User: A histidine sits in the middle of this site, on a helix with aspartates to either side of it. The target is a trafficking protein particle complex subunit, and the binder is a 68-residue minibinder.

Target sequence: MALSVAVVGKDNEPLYVHTSSPDTDLKFHYIIHTCLDVIEEKTSSLTKSTQDPRELYLGLLYPTEDYKVYGYVTNTKIKFVIVVDSGNATLRDNDIRMMFRKVHSAYVAMVSNPFYNHGDPIKSTMFQKAVDTLMVTDGP

Starting binder: HMTLEDIVRLIRAIARELKSARLRRLMRELIYWVRFIFEKNKSKGEQYVARFLLNMVRPQARKLRAQQ

Computed backbone of the complex, before any changes:
Amino acid sequence: MALSVAVVGKDNEPLYVHTSSPDTDLKFHYIIHTCLDVIEEKTSSLTKSTQDPRELYLGLLYPTEDYKVYGYVTNTKIKFVIVVDSGNATLRDNDIRMMFRKVHSAYVAMVSNPFYNHGDPIKSTMFQKAVDTLMVTDGP
Amino acid sequence: HMTLEDIVRLIRAIARELKSARLRRLMRELIYWVRFIFEKNKSKGEQYVARFLLNMVRPQARKLRAQQ
Repeated sequence: MALSVAVVGKDNEPLYVHTSSPDTDLKFHYIIHTCLDVIEEKTSSLTKSTQDPRELYLGLLYPTEDYKVYGYVTNTKIKFVIVVDSGNATLRDNDIRMMFRKVHSAYVAMVSNPFYNHGDPIKSTMFQKAVDTLMVTDGP
Repeated sequence: HMTLEDIVRLIRAIARELKSARLRRLMRELIYWVRFIFEKNKSKGEQYVARFLLNMVRPQARKLRAQQ
């Protein structure tokens, strides 16, 4: 499950950042901001301009000692970032893909609301509940 | 004691020194993150958060200056 989930606008503005613990919130904001360059490099390849929607998943962007950072870019250039514990042996690549599909589905539902102005921070409780299903749970 | 607006002014000053419109835009994008982080975390201590934000600003400035 995820330690942090983020939605980043096409102008690289933060639309949403949720972390599993307030003690790590600053650290994950920094990590997420620093991975945007990697996202841009991966999405600027000439081979990506007409790609299958399944190639929206960018895979592992940035490994650290403690964390793995994964990326995903929609056709409208909205970016999703998921941070997981590097020691989590139960999360496979297909699990991360499914987590991104859940985020993407929740995002599409949220932006379909006629009261949502595109580019605004995401304040939807339905979106927050969907993200909560992806997060690690505190426990021994 | 450094305020959020002091940090924003610093980012803008750094951006004006960058040679290209692309680099200036990339530097100014950090303002979105600085404001977002500060508002979300200021209850942890405004000076503590401000010092953290300076540690985001400095490496970004170094990186963009190296690209010109």

How do they meet?

Reply: That histidine is the target's His33, and the binder's Leu30, Trp33 and Met56 lie against it. The binder's second helix spans this target helix and the neighboring loop and strand, while its third helix runs along target Leu26, Tyr30 and Asp37. All structures and outcomes here come from comparing computed models, and none is measured.

User: What comes of arginine in place of both Leu30 and Lys40 in the binder's second helix?

Reply: Predicted affinity decreases sharply, so the starting design remains the parent, meaning the best design so far. Arg30 still rests on target His33 and forms a salt bridge with Asp37, while binder Lys63 loses its own bridge to that aspartate. Arg40 keeps most of the lysine's contacts. The new bridge may merely displace an old one, but neither substitution can be blamed alone.

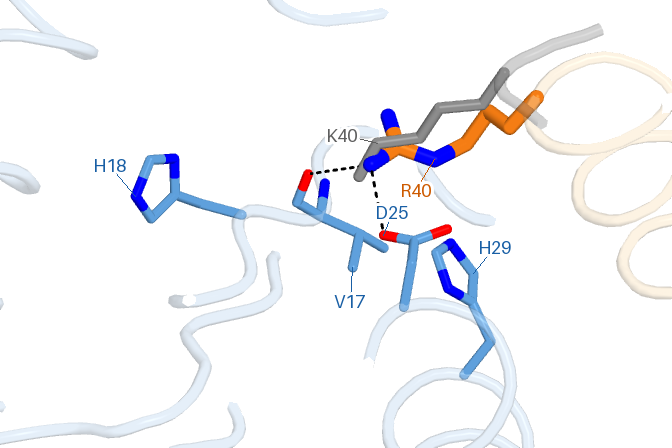
Arginine in place of binder Lys40, with the old side chain gray, the new one orange, and target Val17, His18, Asp25 and His29 blue. Only one of the repeated predictions is pictured each time, with dashes for its possible hydrogen bonds; the discussion ignores those that don't recur across predictions.

User: And alanine in place of Pro59, in the third helix?

Reply: This is computed to be favorable, and the variant becomes the parent. Either residue only grazes target Tyr30, although binder Lys44 now settles against target Pro22. Proline lacks the backbone hydrogen that helps hold a helix together, so alanine probably helps by making this one more regular.

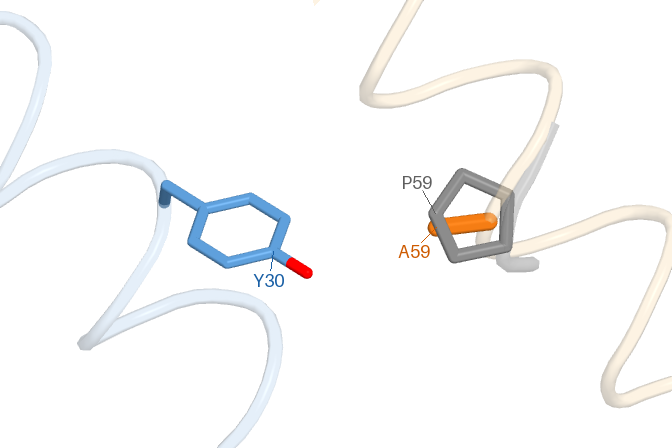
Alanine in place of binder Pro59, near target Tyr30.

User: What about asparagine in place of Ile37, in the second helix?

Reply: Predicted affinity decreases greatly, and Ile37 stays. The isoleucine lies against target His29; asparagine keeps that contact and also reaches Leu26. The likely cost is a polar amide sitting where a hydrocarbon fits, with no hydrogen bond to the target to repay the water it gives up.

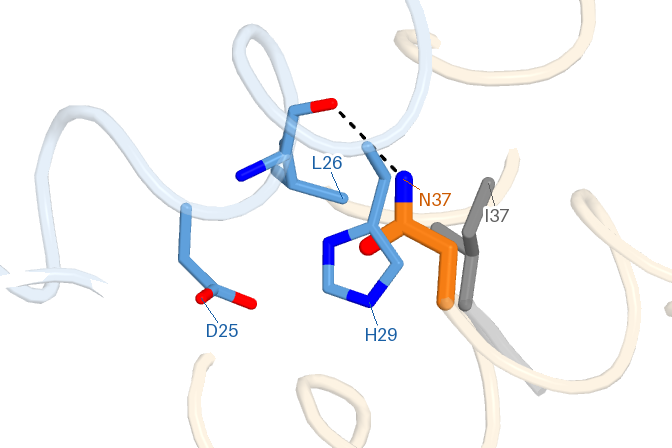
Asparagine in place of binder Ile37, with target Asp25, Leu26 and His29.

User: How does the variant with phenylalanine in place of Leu30 and glutamate in place of Tyr48 fare?

Reply: The pair is computed to be strongly unfavorable and is dropped. Phenylalanine meets target His33 as leucine does, but Glu48, in the third helix, gives up the tyrosine's contact with target Leu26. Binder Phe36 also loses touch with target Leu15. Extra bulk at 30 or negative charge at 48 could be responsible.

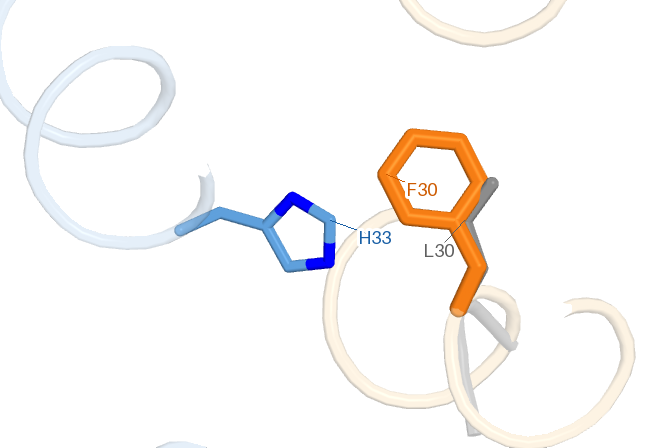
Phenylalanine in place of binder Leu30, beside target His33.

User: What does tyrosine in place of Asn41 do?

Reply: Predicted affinity is essentially unchanged, so the parent stands. From the second helix, tyrosine keeps the hydrogen bond to target Asp25 and the contact with Leu26, and adds packing against Asp25 and His29. Binder Lys40, however, loses its salt bridge to Asp25, so gain and loss may cancel.

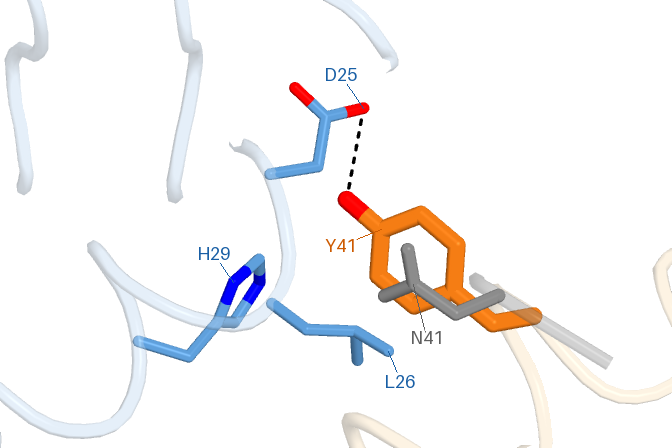
Tyrosine in place of binder Asn41, with target Asp25, Leu26 and His29.

User: And asparagine in place of Tyr32, on the same helix?

Reply: The substitution is computed to be neutral and is not carried forward. Both side chains lean on Glu13 in the target's loop, which suggests that this contact does not need an aromatic ring.

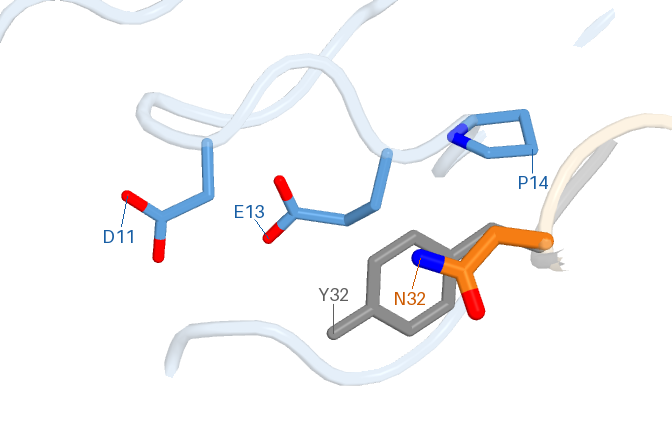
Asparagine in place of binder Tyr32, near target Asp11, Glu13 and Pro14.

User: What happens with lysine in place of Glu29, a turn earlier?

Reply: There is a large decrease in predicted affinity, and the parent keeps Glu29. Glutamate lies against target Asn12, whereas lysine shifts to Asp11 without forming a salt bridge. Binder Phe36 also parts from target Leu15. The charge reversal may disturb how the helix sits against this loop, even though the loop is acidic.

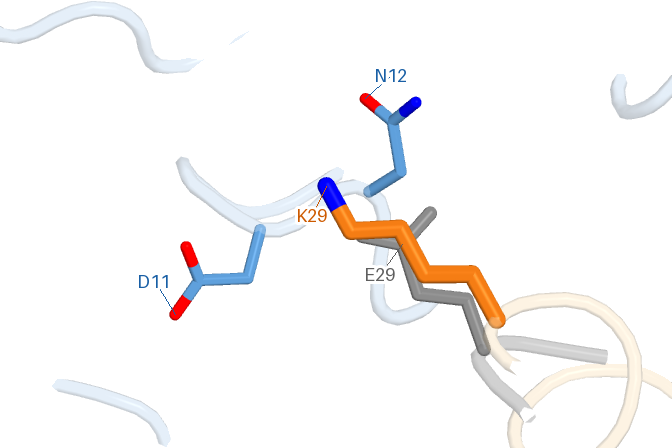
Lysine in place of binder Glu29, with target Asp11 and Asn12.

User: How about glutamate in place of Gln60, in the third helix?

Reply: It is computed to be unfavorable, so Gln60 remains. The two side chains are alike in shape but differ in charge, and each only brushes target His33. The contacts do not explain the loss.

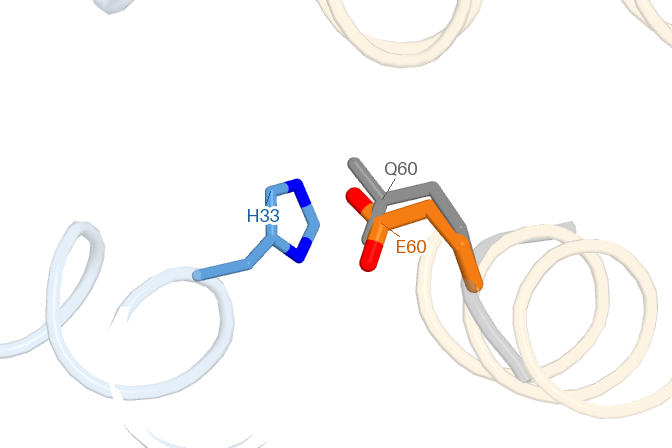
Glutamate in place of binder Gln60, near target His33.

User: What follows from lysine in place of the binder's own Leu26?

Reply: Predicted affinity increases, and Lys26 joins Ala59 in the parent. The leucine, in the second helix, has no lasting contact with the target, but lysine reaches target Asp37 and forms a salt bridge. The benefit plausibly comes from adding a charge pair without sacrificing an existing contact.

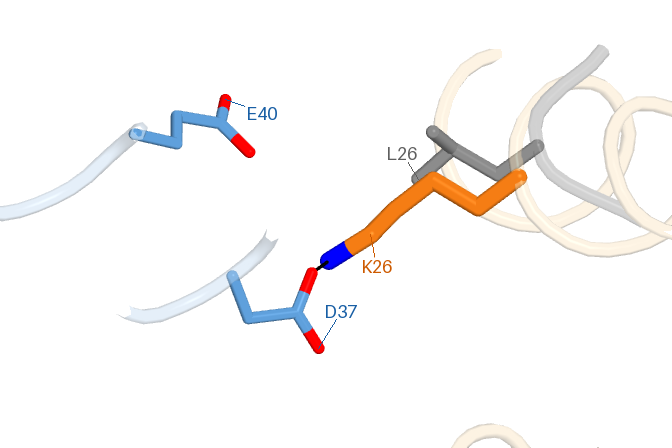
Lysine in place of binder Leu26, with target Asp37 and Glu40.

User: And glutamate in place of Ala13?

Reply: Predicted affinity holds about level, and the parent is retained. This position is in the binder's first helix, away from the interface, and neither residue engages the target.

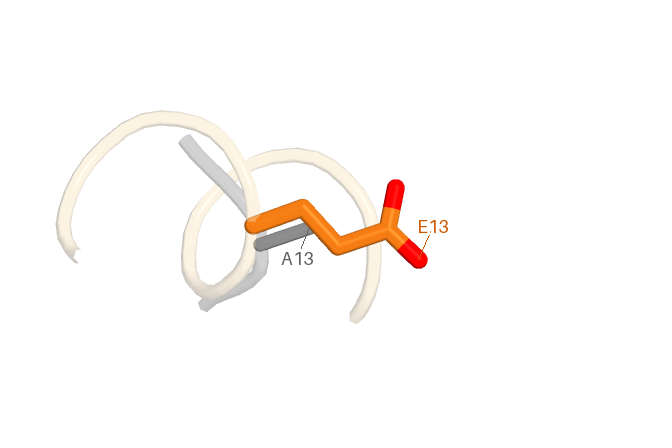
Glutamate in place of binder Ala13, with no target residue close enough to draw.

User: What is the effect of serine in place of Trp33 together with leucine in place of Met56?

Reply: Predicted affinity decreases steeply, and neither is kept. The tryptophan fits among target Val8, Pro14, Ile32, His33 and Leu36 and hydrogen-bonds to the backbone of Asn12. Serine retains only Pro14, and binder Glu29, Leu30 and Lys40 lose packing too. Leu56 touches target Tyr30 and His33 just as methionine does. The missing ring is the likelier cause, though this variant does not isolate it.

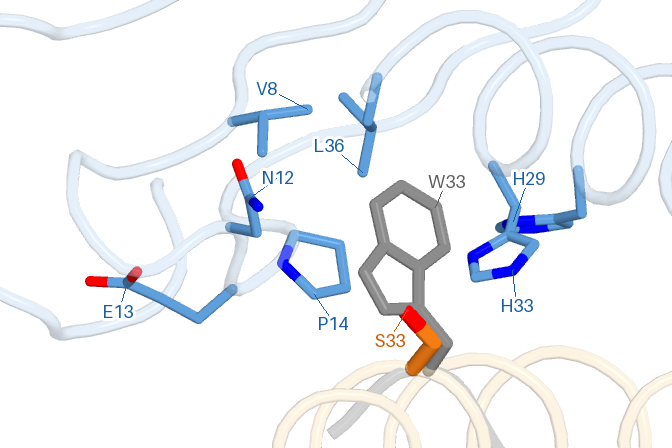
Serine in place of binder Trp33, among target Val8, Asn12, Glu13, Pro14, His29, His33 and Leu36.

User: What about asparagine in place of Lys40 with leucine in place of Asn41?

Reply: Together they are computed to be favorable, and both enter the parent. Asn40 makes no stable target contact, giving up the lysine's salt bridge to Asp25, its hydrogen bond to the Val17 backbone and its packing. Leu41 loses the hydrogen bond to Asp25 but lies across target Asp25, Leu26 and His29. Binder Lys44 shifts its packing from target Pro22 to Leu26. Broader nonpolar contact may outweigh the lost polar bonds, but the credit belongs to the pair.

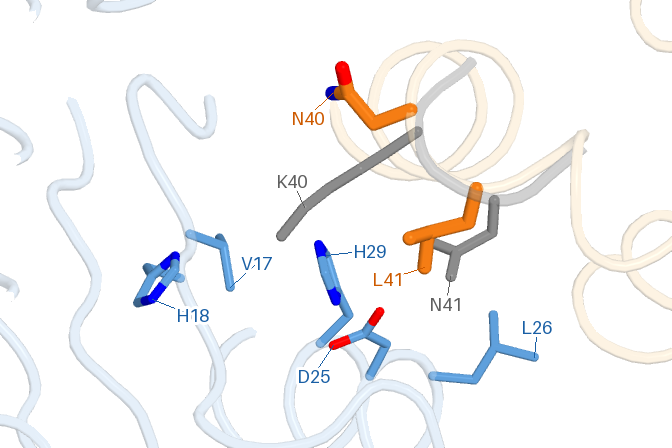
Leucine in place of binder Asn41 and asparagine in place of Lys40, with target Val17, His18, Asp25, Leu26 and His29.

User: How does methionine in place of Phe52 compare?

Reply: Predicted affinity decreases, so Phe52 stays. From the third helix, its ring covers target Leu26 and Tyr30. Methionine reaches only Leu26, and binder Lys44 loses its contact with that leucine. A broad, rigid ring seems to span this patch better than a flexible chain.

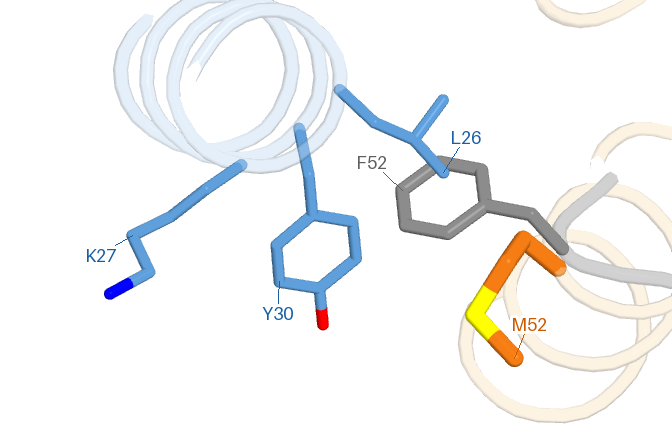
Methionine in place of binder Phe52, near target Leu26, Lys27 and Tyr30.

User: And tryptophan in place of Tyr32?

Reply: No real change in affinity is predicted, and Tyr32 remains. The larger ring rests on target Glu13 as tyrosine does and finds no new partner. Taken with the asparagine variant, this suggests a position that is fairly indifferent to size.

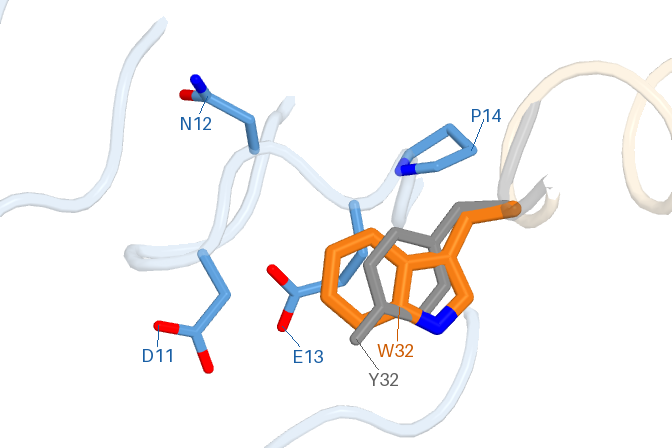
Tryptophan in place of binder Tyr32, with target Asp11, Asn12, Glu13 and Pro14.

User: What does glutamine in place of Tyr48 do?

Reply: It is computed to be about neutral, leaving the parent as it is. Glutamine loses the tyrosine's contact with target Leu26, so that contact appears dispensable. The earlier loss with Phe30 and Glu48 may therefore reflect the phenylalanine or the added charge, although the parent differs between the two comparisons.

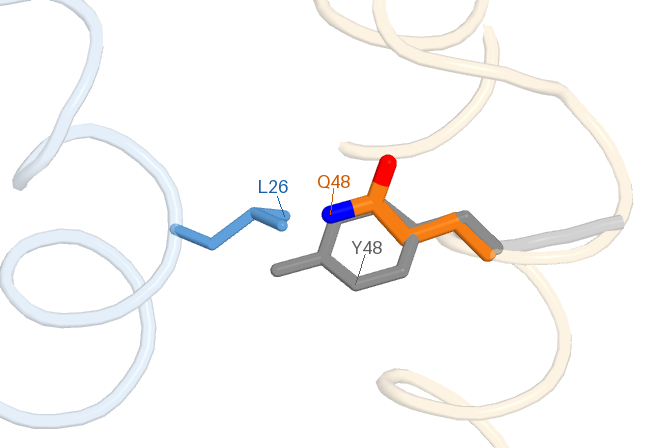
Glutamine in place of binder Tyr48, near target Leu26.

User: What comes of leucine in place of Trp33?

Reply: This is computed to be highly unfavorable, and Trp33 stays. The variant cannot be placed on the target with any confidence, so its contacts are unknown. Leucine is smaller and its side chain cannot hydrogen-bond to the backbone of target Asn12, which suggests that hydrophobicity alone is not enough here.

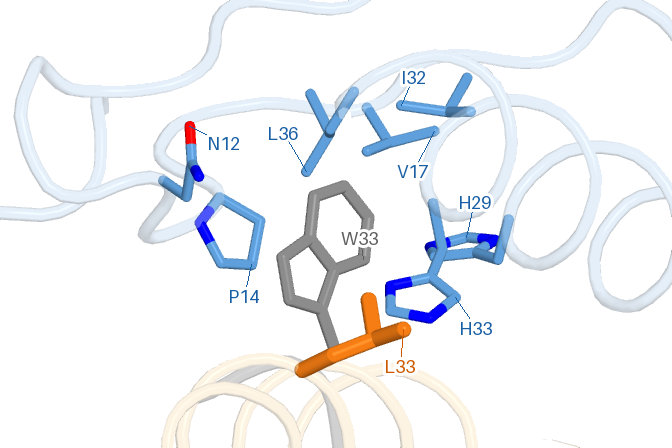
Leucine in place of binder Trp33, with target Asn12, Pro14, Val17, His29, Ile32, His33 and Leu36.

User: Which design is best overall?

Reply: It is the one carrying Lys26, Asn40, Leu41 and Ala59. Its predicted affinity is far higher than that of the starting design, and its interface is modelled with confidence.

Final binder: HMTLEDIVRLIRAIARELKSARLRRKMRELIYWVRFIFENLKSKGEQYVARFLLNMVRAQARKLRAQQ

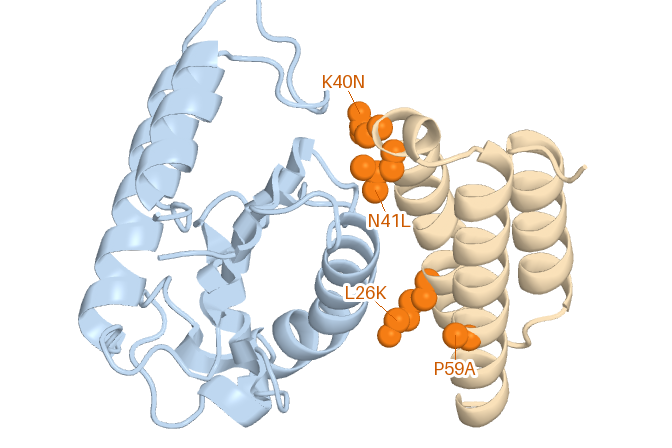
The whole final complex, with the target pale blue, the binder pale orange and the side chains that differ from the start as orange spheres.

User: What does this target want from a binder?

Reply: The predictions favor a tryptophan at binder position 33, filling the space between the target's loop and helix and bonding to the Asn12 backbone. Around it they favor nonpolar side chains: Ile37 against target His29, Phe52 across target Leu26 and Tyr30, and Leu41 when paired with Asn40. Binder Leu30, Phe36 and Met56 also line the modelled interface, though no variant tests them alone.

At the edges, they favor a lysine at 26 facing target Asp37, glutamate at 29 beside target Asn12, and alanine over proline at 59. Binder positions 13 and 32 tolerate the changes tried, and 48 accepts glutamine. They disfavor shrinking Trp33, asparagine at 37, lysine at 29, methionine at 52 and glutamate at 60. Larger residues at 30 also call for caution, since both variants containing one lose much predicted affinity, albeit alongside a second substitution.